Designing a minibinder against an MmcQ-like protein

The surface to be covered lies on an MmcQ-like protein from Frondihabitans. It consists of strands and neighboring loops, which present a mixture of aromatic, aliphatic and charged side chains.

Target sequence: MEQDAALDFCTNRPAAELKHPFGFETAVFTVRGKVFAIVPLDSDQASITLKCSPPDAEELVREHDAVTPGYHMNKRHWITVELDGSLPEGLEADLIDESYRLVIATLPKAQRPVA

Starting binder, 90 residues: SIPLKKLKSNIKVSKKIIKFVEEEGKTNKEIVKFIKKLIKENDLSKGQKDQLKEMAEGVQMAGDGDFKPYVKKGSKKLLNDAKTMVKALQ

Predicted starting complex, target first:
Amino acid sequence: MEQDAALDFCTNRPAAELKHPFGFETAVFTVRGKVFAIVPLDSDQASITLKCSPPDAEELVREHDAVTPGYHMNKRHWITVELDGSLPEGLEADLIDESYRLVIATLPKAQRPVA
Amino acid sequence: SIPLKKLKSNIKVSKKIIKFVEEEGKTNKEIVKFIKKLIKENDLSKGQKDQLKEMAEGVQMAGDGDFKPYVKKGSKKLLNDAKTMVKALQ
Repeated sequence: MEQDAALDFCTNRPAAELKHPFGFETAVFTVRGKVFAIVPLDSDQASITLKCSPPDAEELVREHDAVTPGYHMNKRHWITVELDGSLPEGLEADLIDESYRLVIATLPKAQRPVA
Repeated sequence: SIPLKKLKSNIKVSKKIIKFVEEEGKTNKEIVKFIKKLIKENDLSKGQKDQLKEMAEGVQMAGDGDFKPYVKKGSKKLLNDAKTMVKALQ
């Protein structure tokens, strides 16, 4: 998945909003005020940072050089995925969808977007 | 354009934020509080104030994510932009 494809996929999630709270070189995707994806736009190597369950994060980091732990204190709820072509193409989209679902699950049911 | 006094304040505040998030154990809640304090206590340019307000909001939206590296990157950009503007006035 190319950077532009990842950006489009995030943009097309229900009620997704693109923000730049850390500067225009960092795309931050939110749903109902909660971050589900972060895409640095100024790196030579395209990447995306996503919410991920701790068991899935441990497995992905172990199995794929392109996957590293994301930035979180004492919890493994985030991964950074390099978009370097080494991963099965469907996996990247699945990880974005899973991050979005995990974030949606933290919302009151009435506030969850209707697809 | 932006007065030199405000550009110098922009530089000082950006450096303080970078140093704050480099310290061990700073939480997202503490980072938000520190940024809001700096906005209140310093005579910043409108652009800097608006970007720092957005940055604080971004950290609040992080949930359990450690957003210190993004705060640092954004603050370094603000620092470099202000330094460039000061240089252009000289």

The binder meets this surface with its third and fourth helices and the loop between them. Every binding outcome below rests on an assessment of predicted structures, so neither structures nor outcomes are measured. Each mutant is made from, and compared with, the best binder so far, called the template. Mutated residues always belong to the binder.

1. The first mutant has leucine in place of Gly65, a loop residue that only grazes the target's His72 and Trp78. The model says this mutation strengthens the interface. Leu65 rests against the target's Thr49 and Trp78, probably burying surface that glycine, with no side chain, leaves uncovered. This mutant becomes the template.

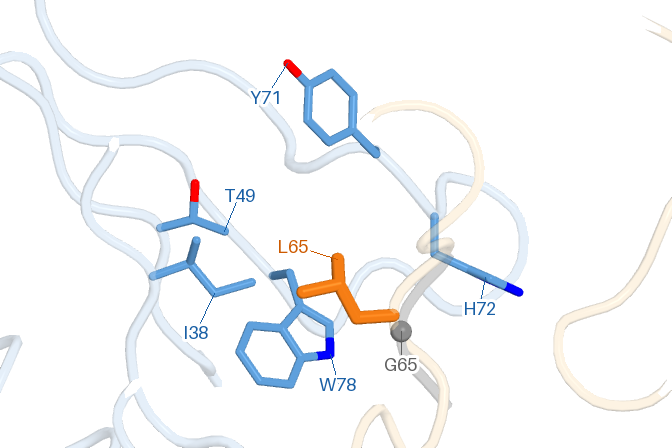
Leucine (orange) in place of Gly65 (gray), with target residues in blue, including Thr49, His72 and Trp78. In every panel, a dashed line is a polar contact in that particular model; the text goes by what most predictions agree on, which may be fewer bonds.

2. Phenylalanine in place of Met55 comes with methionine in place of Pro69. The old residues lie against the target's Phe22 and Tyr71, respectively. This pair within the binding region is predicted to disfavor binding strongly. No reliable bound arrangement emerges, so there are no new contacts to interpret and neither mutation can be singled out. The template stays.

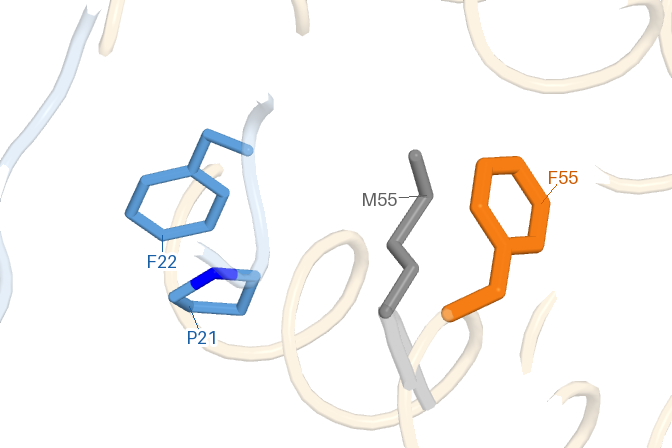
Phenylalanine in place of Met55, with the target's Pro21 and Phe22.

3. Next come phenylalanine in place of Glu54, which touches the target's Pro21, and histidine in place of Leu65, which touches its Thr49 and Trp78. Carrying both, the binder is expected to attach less firmly, and neither is kept. The old contacts persist, while Phe54 adds the target's His20 and His65 its Tyr71. Touching more residues need not help, and these contacts do not explain the loss.

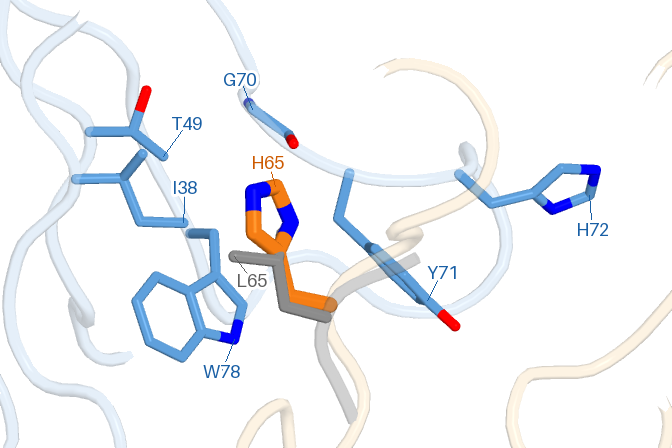
Histidine in place of Leu65, with the target's Thr49, Tyr71 and Trp78.

4. This mutant has lysine in place of Tyr70, a fourth-helix residue that sits against the target's Phe22 and Ile38. The model says the mutation greatly weakens the interface, and the template stands. The binder can no longer be placed with confidence. A flexible, charged side chain is probably a poor substitute for a ring beside these nonpolar residues.

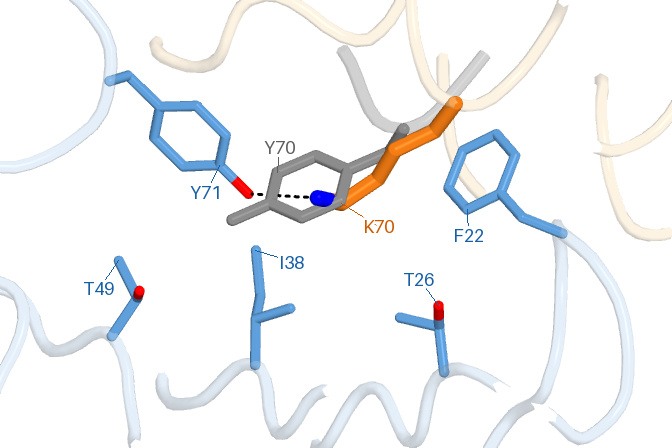
Lysine in place of Tyr70, with the target's Phe22, Ile38 and Tyr71.

5. Now consider leucine in place of Phe67, whose ring reaches from the fourth helix to the target's Phe22, Val35 and Ile38. The mutation has a roughly neutral influence on predicted binding and is not carried forward. Of those partners Leu67 keeps only Phe22, while the binder's Tyr70 picks up the target's Thr26. An aromatic ring appears dispensable at position 67.

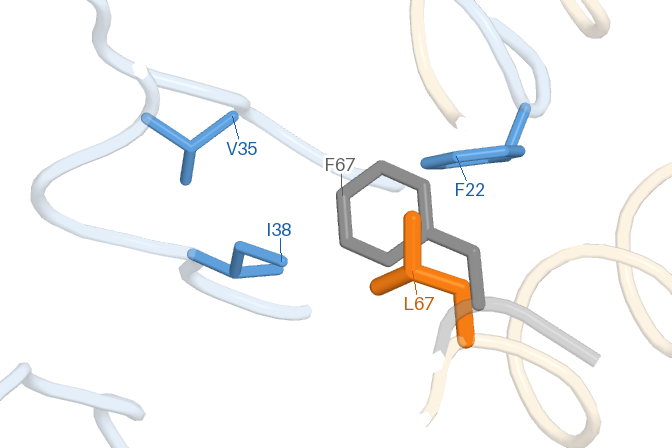
Leucine in place of Phe67, with the target's Phe22, Val35 and Ile38.

6. Methionine in place of Tyr70 changes the side chain facing the target's Phe22 and Ile38. Carrying it, the binder is predicted to attach far less firmly, so tyrosine stays. Met70 touches the same partners, and the contacts alone do not account for the drop. Perhaps a slender, flexible chain cannot reproduce the fit of a broad, rigid ring.

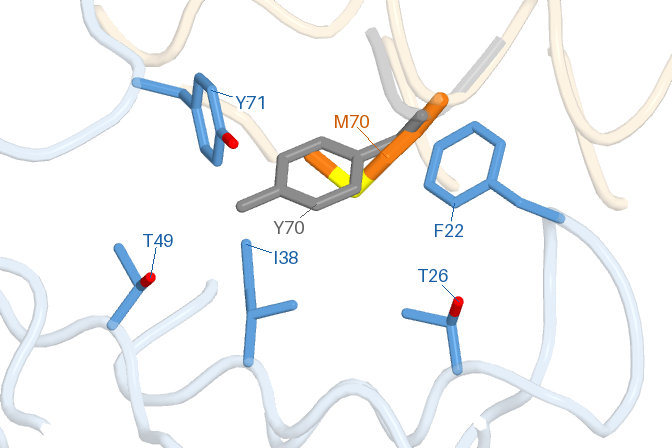
Methionine in place of Tyr70, with the target's Phe22 and Ile38.

7. Glutamate in place of Met61 is paired with methionine in place of Leu65. From the third helix, Met61 lies along the target's Lys19, Thr30 and Gly33 and shares a backbone hydrogen bond with its Val35; Leu65 meets its Thr49 and Trp78. The model says the pair weakens the interface, and it is dropped. Glu61 forms a salt bridge to Lys19 but leaves Thr30, Met65 adds the target's Ile38, and the binder's Asp66 loses the target's Tyr71. The salt bridge may not repay the lost packing, though either mutation could be responsible.

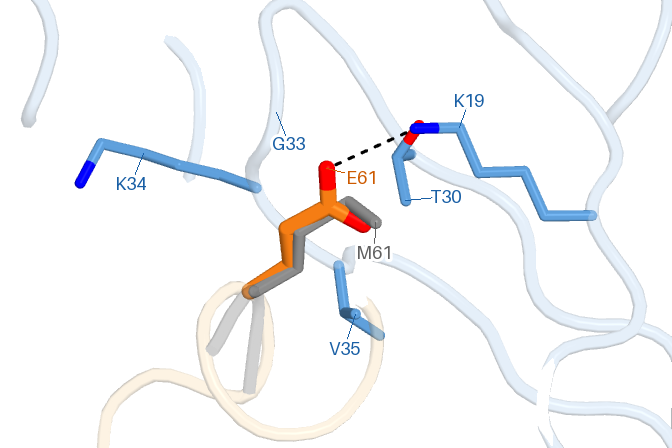
Glutamate in place of Met61, with the target's Lys19, Thr30, Gly33 and Val35.

8. Here we have threonine in place of Glu54, beside the target's Pro21, and glutamate in place of Leu65, against its Thr49 and Trp78. Together they are computed to disfavor binding strongly, leaving the template unchanged. Thr54 still touches Pro21, while Glu65 hydrogen-bonds to Trp78 but gives up Thr49. The binder's Asp64 loses its own bond to Trp78, and its Asp66 parts from the target's Tyr71. Another negative charge between two aspartates may unsettle the loop, although its effect is not isolated.

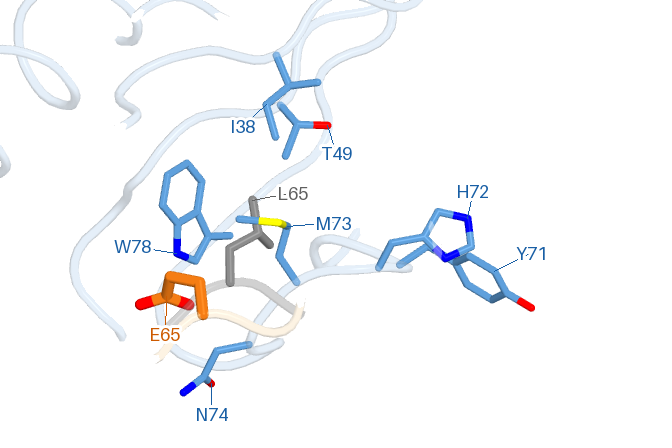
Glutamate in place of Leu65, with the target's Thr49, Tyr71 and Trp78.

9. Isoleucine in place of Asp66 alters a loop residue that leans on the target's Tyr71 and His72. With this mutation, the binder is expected to hold less firmly, so aspartate is retained. Ile66 trades both partners for the target's Met73. That nonpolar contact apparently does not make up for leaving the two rings.

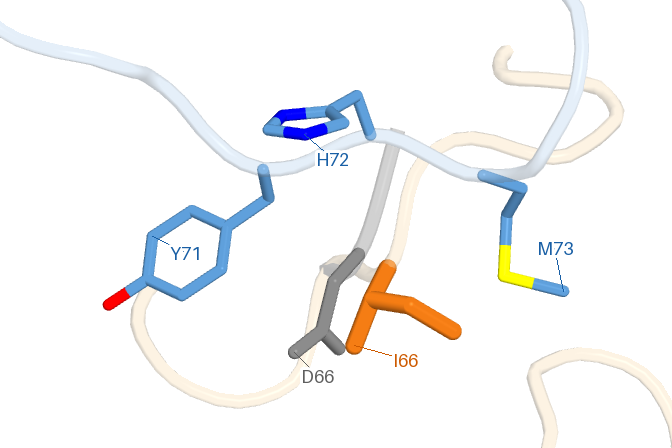
Isoleucine in place of Asp66, with the target's Tyr71, His72 and Met73.

10. This mutant has glutamate in place of Ala62, a third-helix residue that just brushes the target's Val35 and Trp78. The model says the interface is much weaker, and alanine stays. No dependable complex is predicted. A likely reason is that a long, charged side chain finds neither room nor water here; light contact does not make a position free to vary.

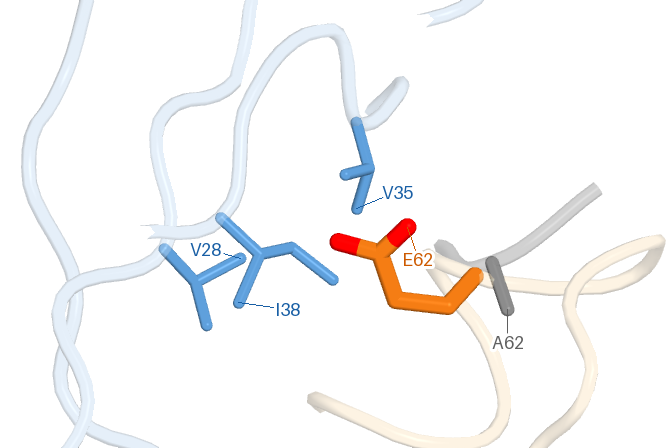
Glutamate in place of Ala62, overlaid on the template's pose, with the target's Val28, Val35 and Ile38.

11. Isoleucine in place of Pro69 changes a fourth-helix contact with the target's Tyr71. This mutation within the binding region is predicted to disfavor binding and is not kept. Ile69 still touches Tyr71, so the contacts offer no explanation. Proline's restricted backbone may help shape the beginning of the helix.

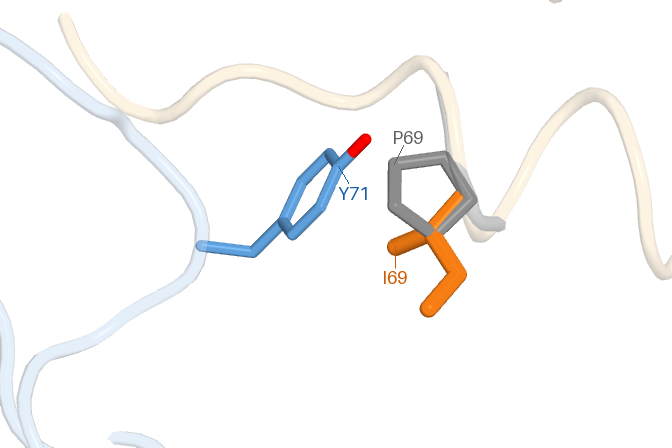
Isoleucine in place of Pro69, with the target's Tyr71.

12. Aspartate in place of Glu54 accompanies tyrosine in place of Asp64. In the template, Glu54 touches the target's Pro21, and Asp64 forms a salt bridge with its Lys51 and hydrogen bonds with its His77 and Trp78. Carrying both mutations, the binder is predicted to attach far less firmly, and the template stands. The mutant's position on the target is uncertain. Loss of the Asp64 polar network is a plausible cause, but neither mutation is tested alone.

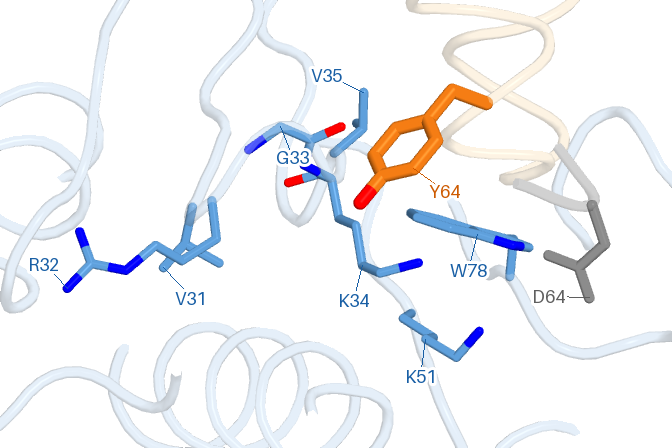
Tyrosine in place of Asp64, overlaid on the template's pose, with the target's Lys34, Lys51 and Trp78.

13. Histidine in place of Tyr70 swaps the ring that meets the target's Phe22 and Ile38. The model says this sharply weakens the interface, so the template is unchanged. His70 keeps both partners, which leaves the cause open. Aromatic character alone seems insufficient, perhaps because histidine is smaller and more polar.

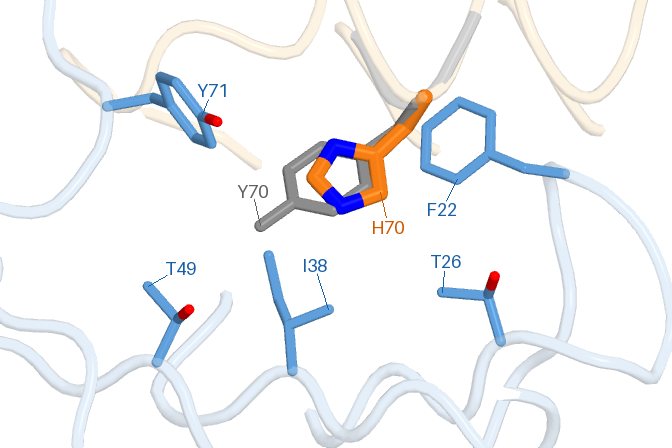
Histidine in place of Tyr70, with the target's Phe22 and Ile38.

14. Take tyrosine in place of Glu54, next to the target's Pro21, with asparagine in place of Tyr70, against its Phe22 and Ile38. The combination heavily disfavors modelled binding and is set aside. It yields no trustworthy placement of the binder. Judging from the single mutants at position 70, removing Tyr70 could suffice, and the effect of Tyr54 remains unknown.

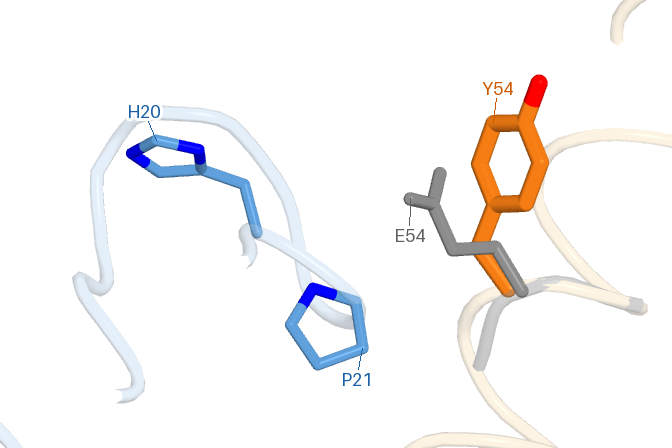
Tyrosine in place of Glu54, overlaid on the template's pose, with the target's His20 and Pro21.

15. Asparagine in place of Ser14 comes with methionine in place of Phe67. Ser14, in the first helix, has no lasting contact with the target, whereas Phe67 touches the target's Phe22, Val35 and Ile38. Carrying the pair, the binder is expected to attach far more firmly, and this mutant becomes the template. Asn14 likewise has no consistent partner, and Met67 keeps Phe22 and Ile38. Flexible methionine may settle better against them, but the contacts do not explain the gain, and an indirect contribution from Asn14 cannot be excluded.

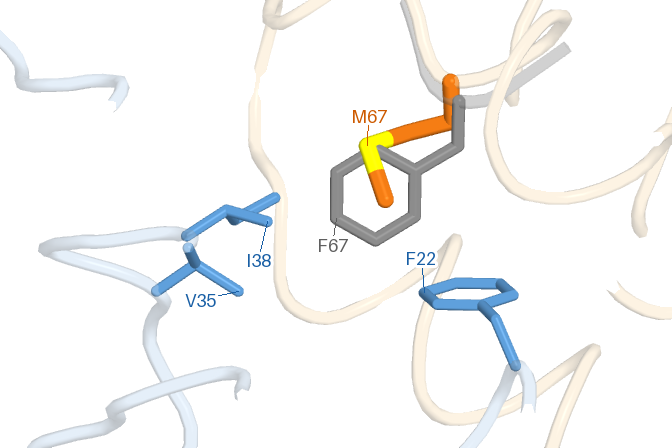
Methionine in place of Phe67, with the target's Phe22, Val35 and Ile38.

16. This mutant has tryptophan in place of Met55, which rests on the target's Phe22, and tyrosine in place of Gly74, which scarcely reaches it. The model says the pair greatly weakens the interface, and neither is kept. Both new rings touch Phe22; Trp55 also hydrogen-bonds to the backbone of the target's Pro21, and Tyr74 meets its Gly23. The added contacts do not explain the loss, though so much bulk may crowd this target loop.

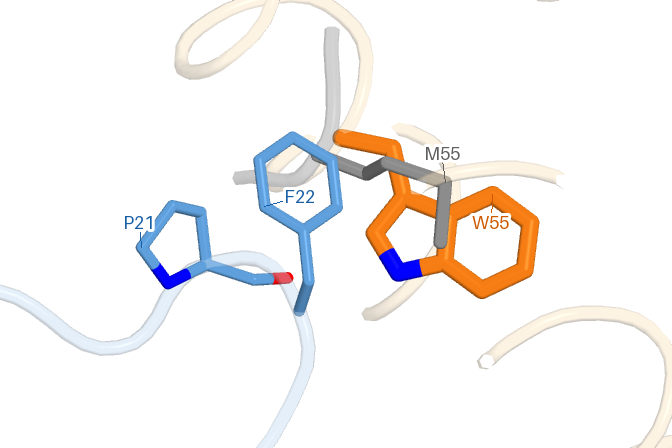
Tryptophan in place of Met55, with the target's Pro21 and Phe22.

17. Threonine in place of Met61 is combined with isoleucine in place of Tyr70. Met61 spans the target's Lys19, Thr30 and Gly33, and Tyr70 its Phe22 and Ile38. These mutations in the binding region are predicted to disfavor binding strongly, so the template stays. Thr61 keeps the backbone bond to the target's Val35 but loses Lys19 and Thr30. Ile70 adds the target's Tyr71, and the binder's Leu65 slips off the target's Thr49. Both the shorter reach at 61 and the missing ring at 70 may contribute.

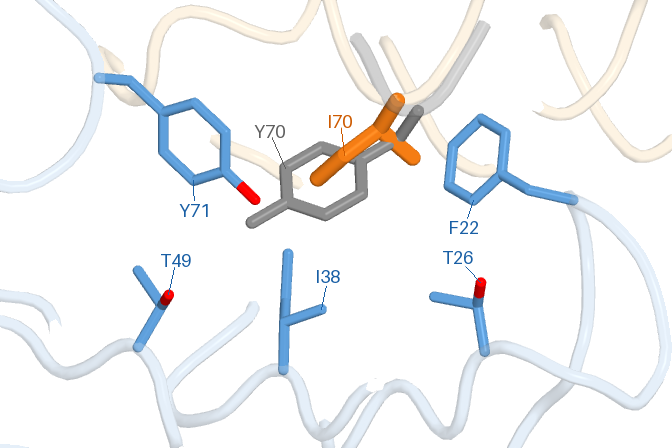
Isoleucine in place of Tyr70, with the target's Phe22, Ile38 and Tyr71.

18. Glutamate in place of Met61 now accompanies isoleucine in place of Leu65. Met61 covers the target's Lys19, Thr30 and Gly33, and Leu65 its Thr49 and Trp78. With both mutations, the binder is predicted to hold much less firmly, and neither is adopted. Glu61 again bridges to Lys19 and loses Thr30, while Ile65 exchanges Thr49 for the target's Val35 and Ile38. The binder's Glu54 and Tyr70 gain the target's Pro21 and Thr26, respectively, but its Asp64 loses the target's Lys75 and His77. This suggests a shifted binder loop, which either mutation might cause.

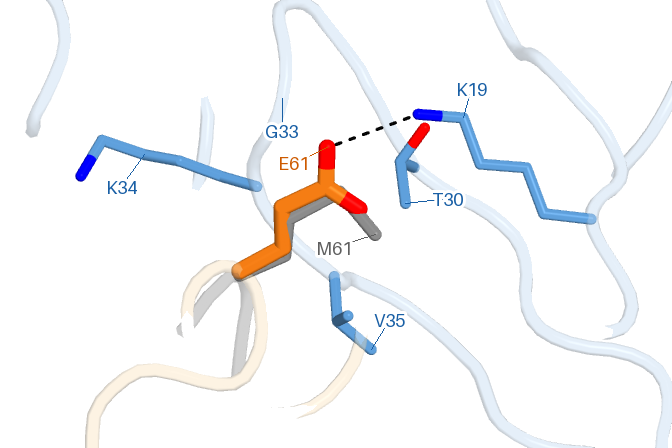
Glutamate in place of Met61, with the target's Lys19, Thr30, Gly33 and Val35.

The best design is mutant 15, with asparagine in place of Ser14, leucine in place of Gly65 and methionine in place of Phe67. Its predicted binding is far better than that of the starting binder, and its interface is modelled with confidence.

Final sequence: SIPLKKLKSNIKVNKKIIKFVEEEGKTNKEIVKFIKKLIKENDLSKGQKDQLKEMAEGVQMAGDLDMKPYVKKGSKKLLNDAKTMVKALQ

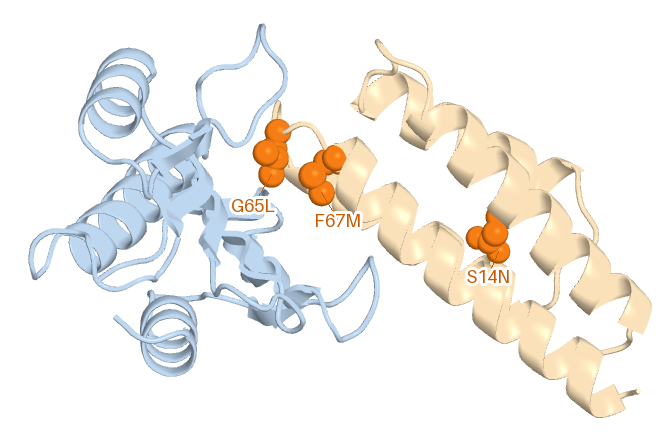
The final complex, with the target pale blue, the binder pale orange and the side chains that differ from the start as orange spheres.

What does this target want from a binder? The predictions favor nonpolar packing around the target's Phe22, supplied by the binder's Met55, Val59, Met67 and Tyr70, with the last two also covering the target's Ile38. Position 70 prefers tyrosine by a wide margin over lysine, methionine or histidine. Position 67 can do without a ring: leucine is tolerated, and methionine, tested only alongside Asn14, appears in the best design.

In the binder's loop, the predictions favor leucine at 65 against the target's Thr49 and Trp78. It is flanked by Asp64, which hydrogen-bonds to the target's His77 and Trp78, and Asp66, which meets its Tyr71 and His72. The favored design also keeps a long, uncharged methionine at 61, with a backbone bond to the target's Val35, and a salt bridge from the binder's Lys73 to the target's Asp42, although Lys73, like Val59, is never varied.

The predictions argue against glutamate at binder position 62 and isoleucine at 66 or 69. Less certainly, because the evidence comes from paired mutations, they discourage large rings at 55, 64 and 74 and polar or charged side chains at 61 and 65. On this surface, side chains of suitable shape appear to matter more to predicted binding than added contacts do.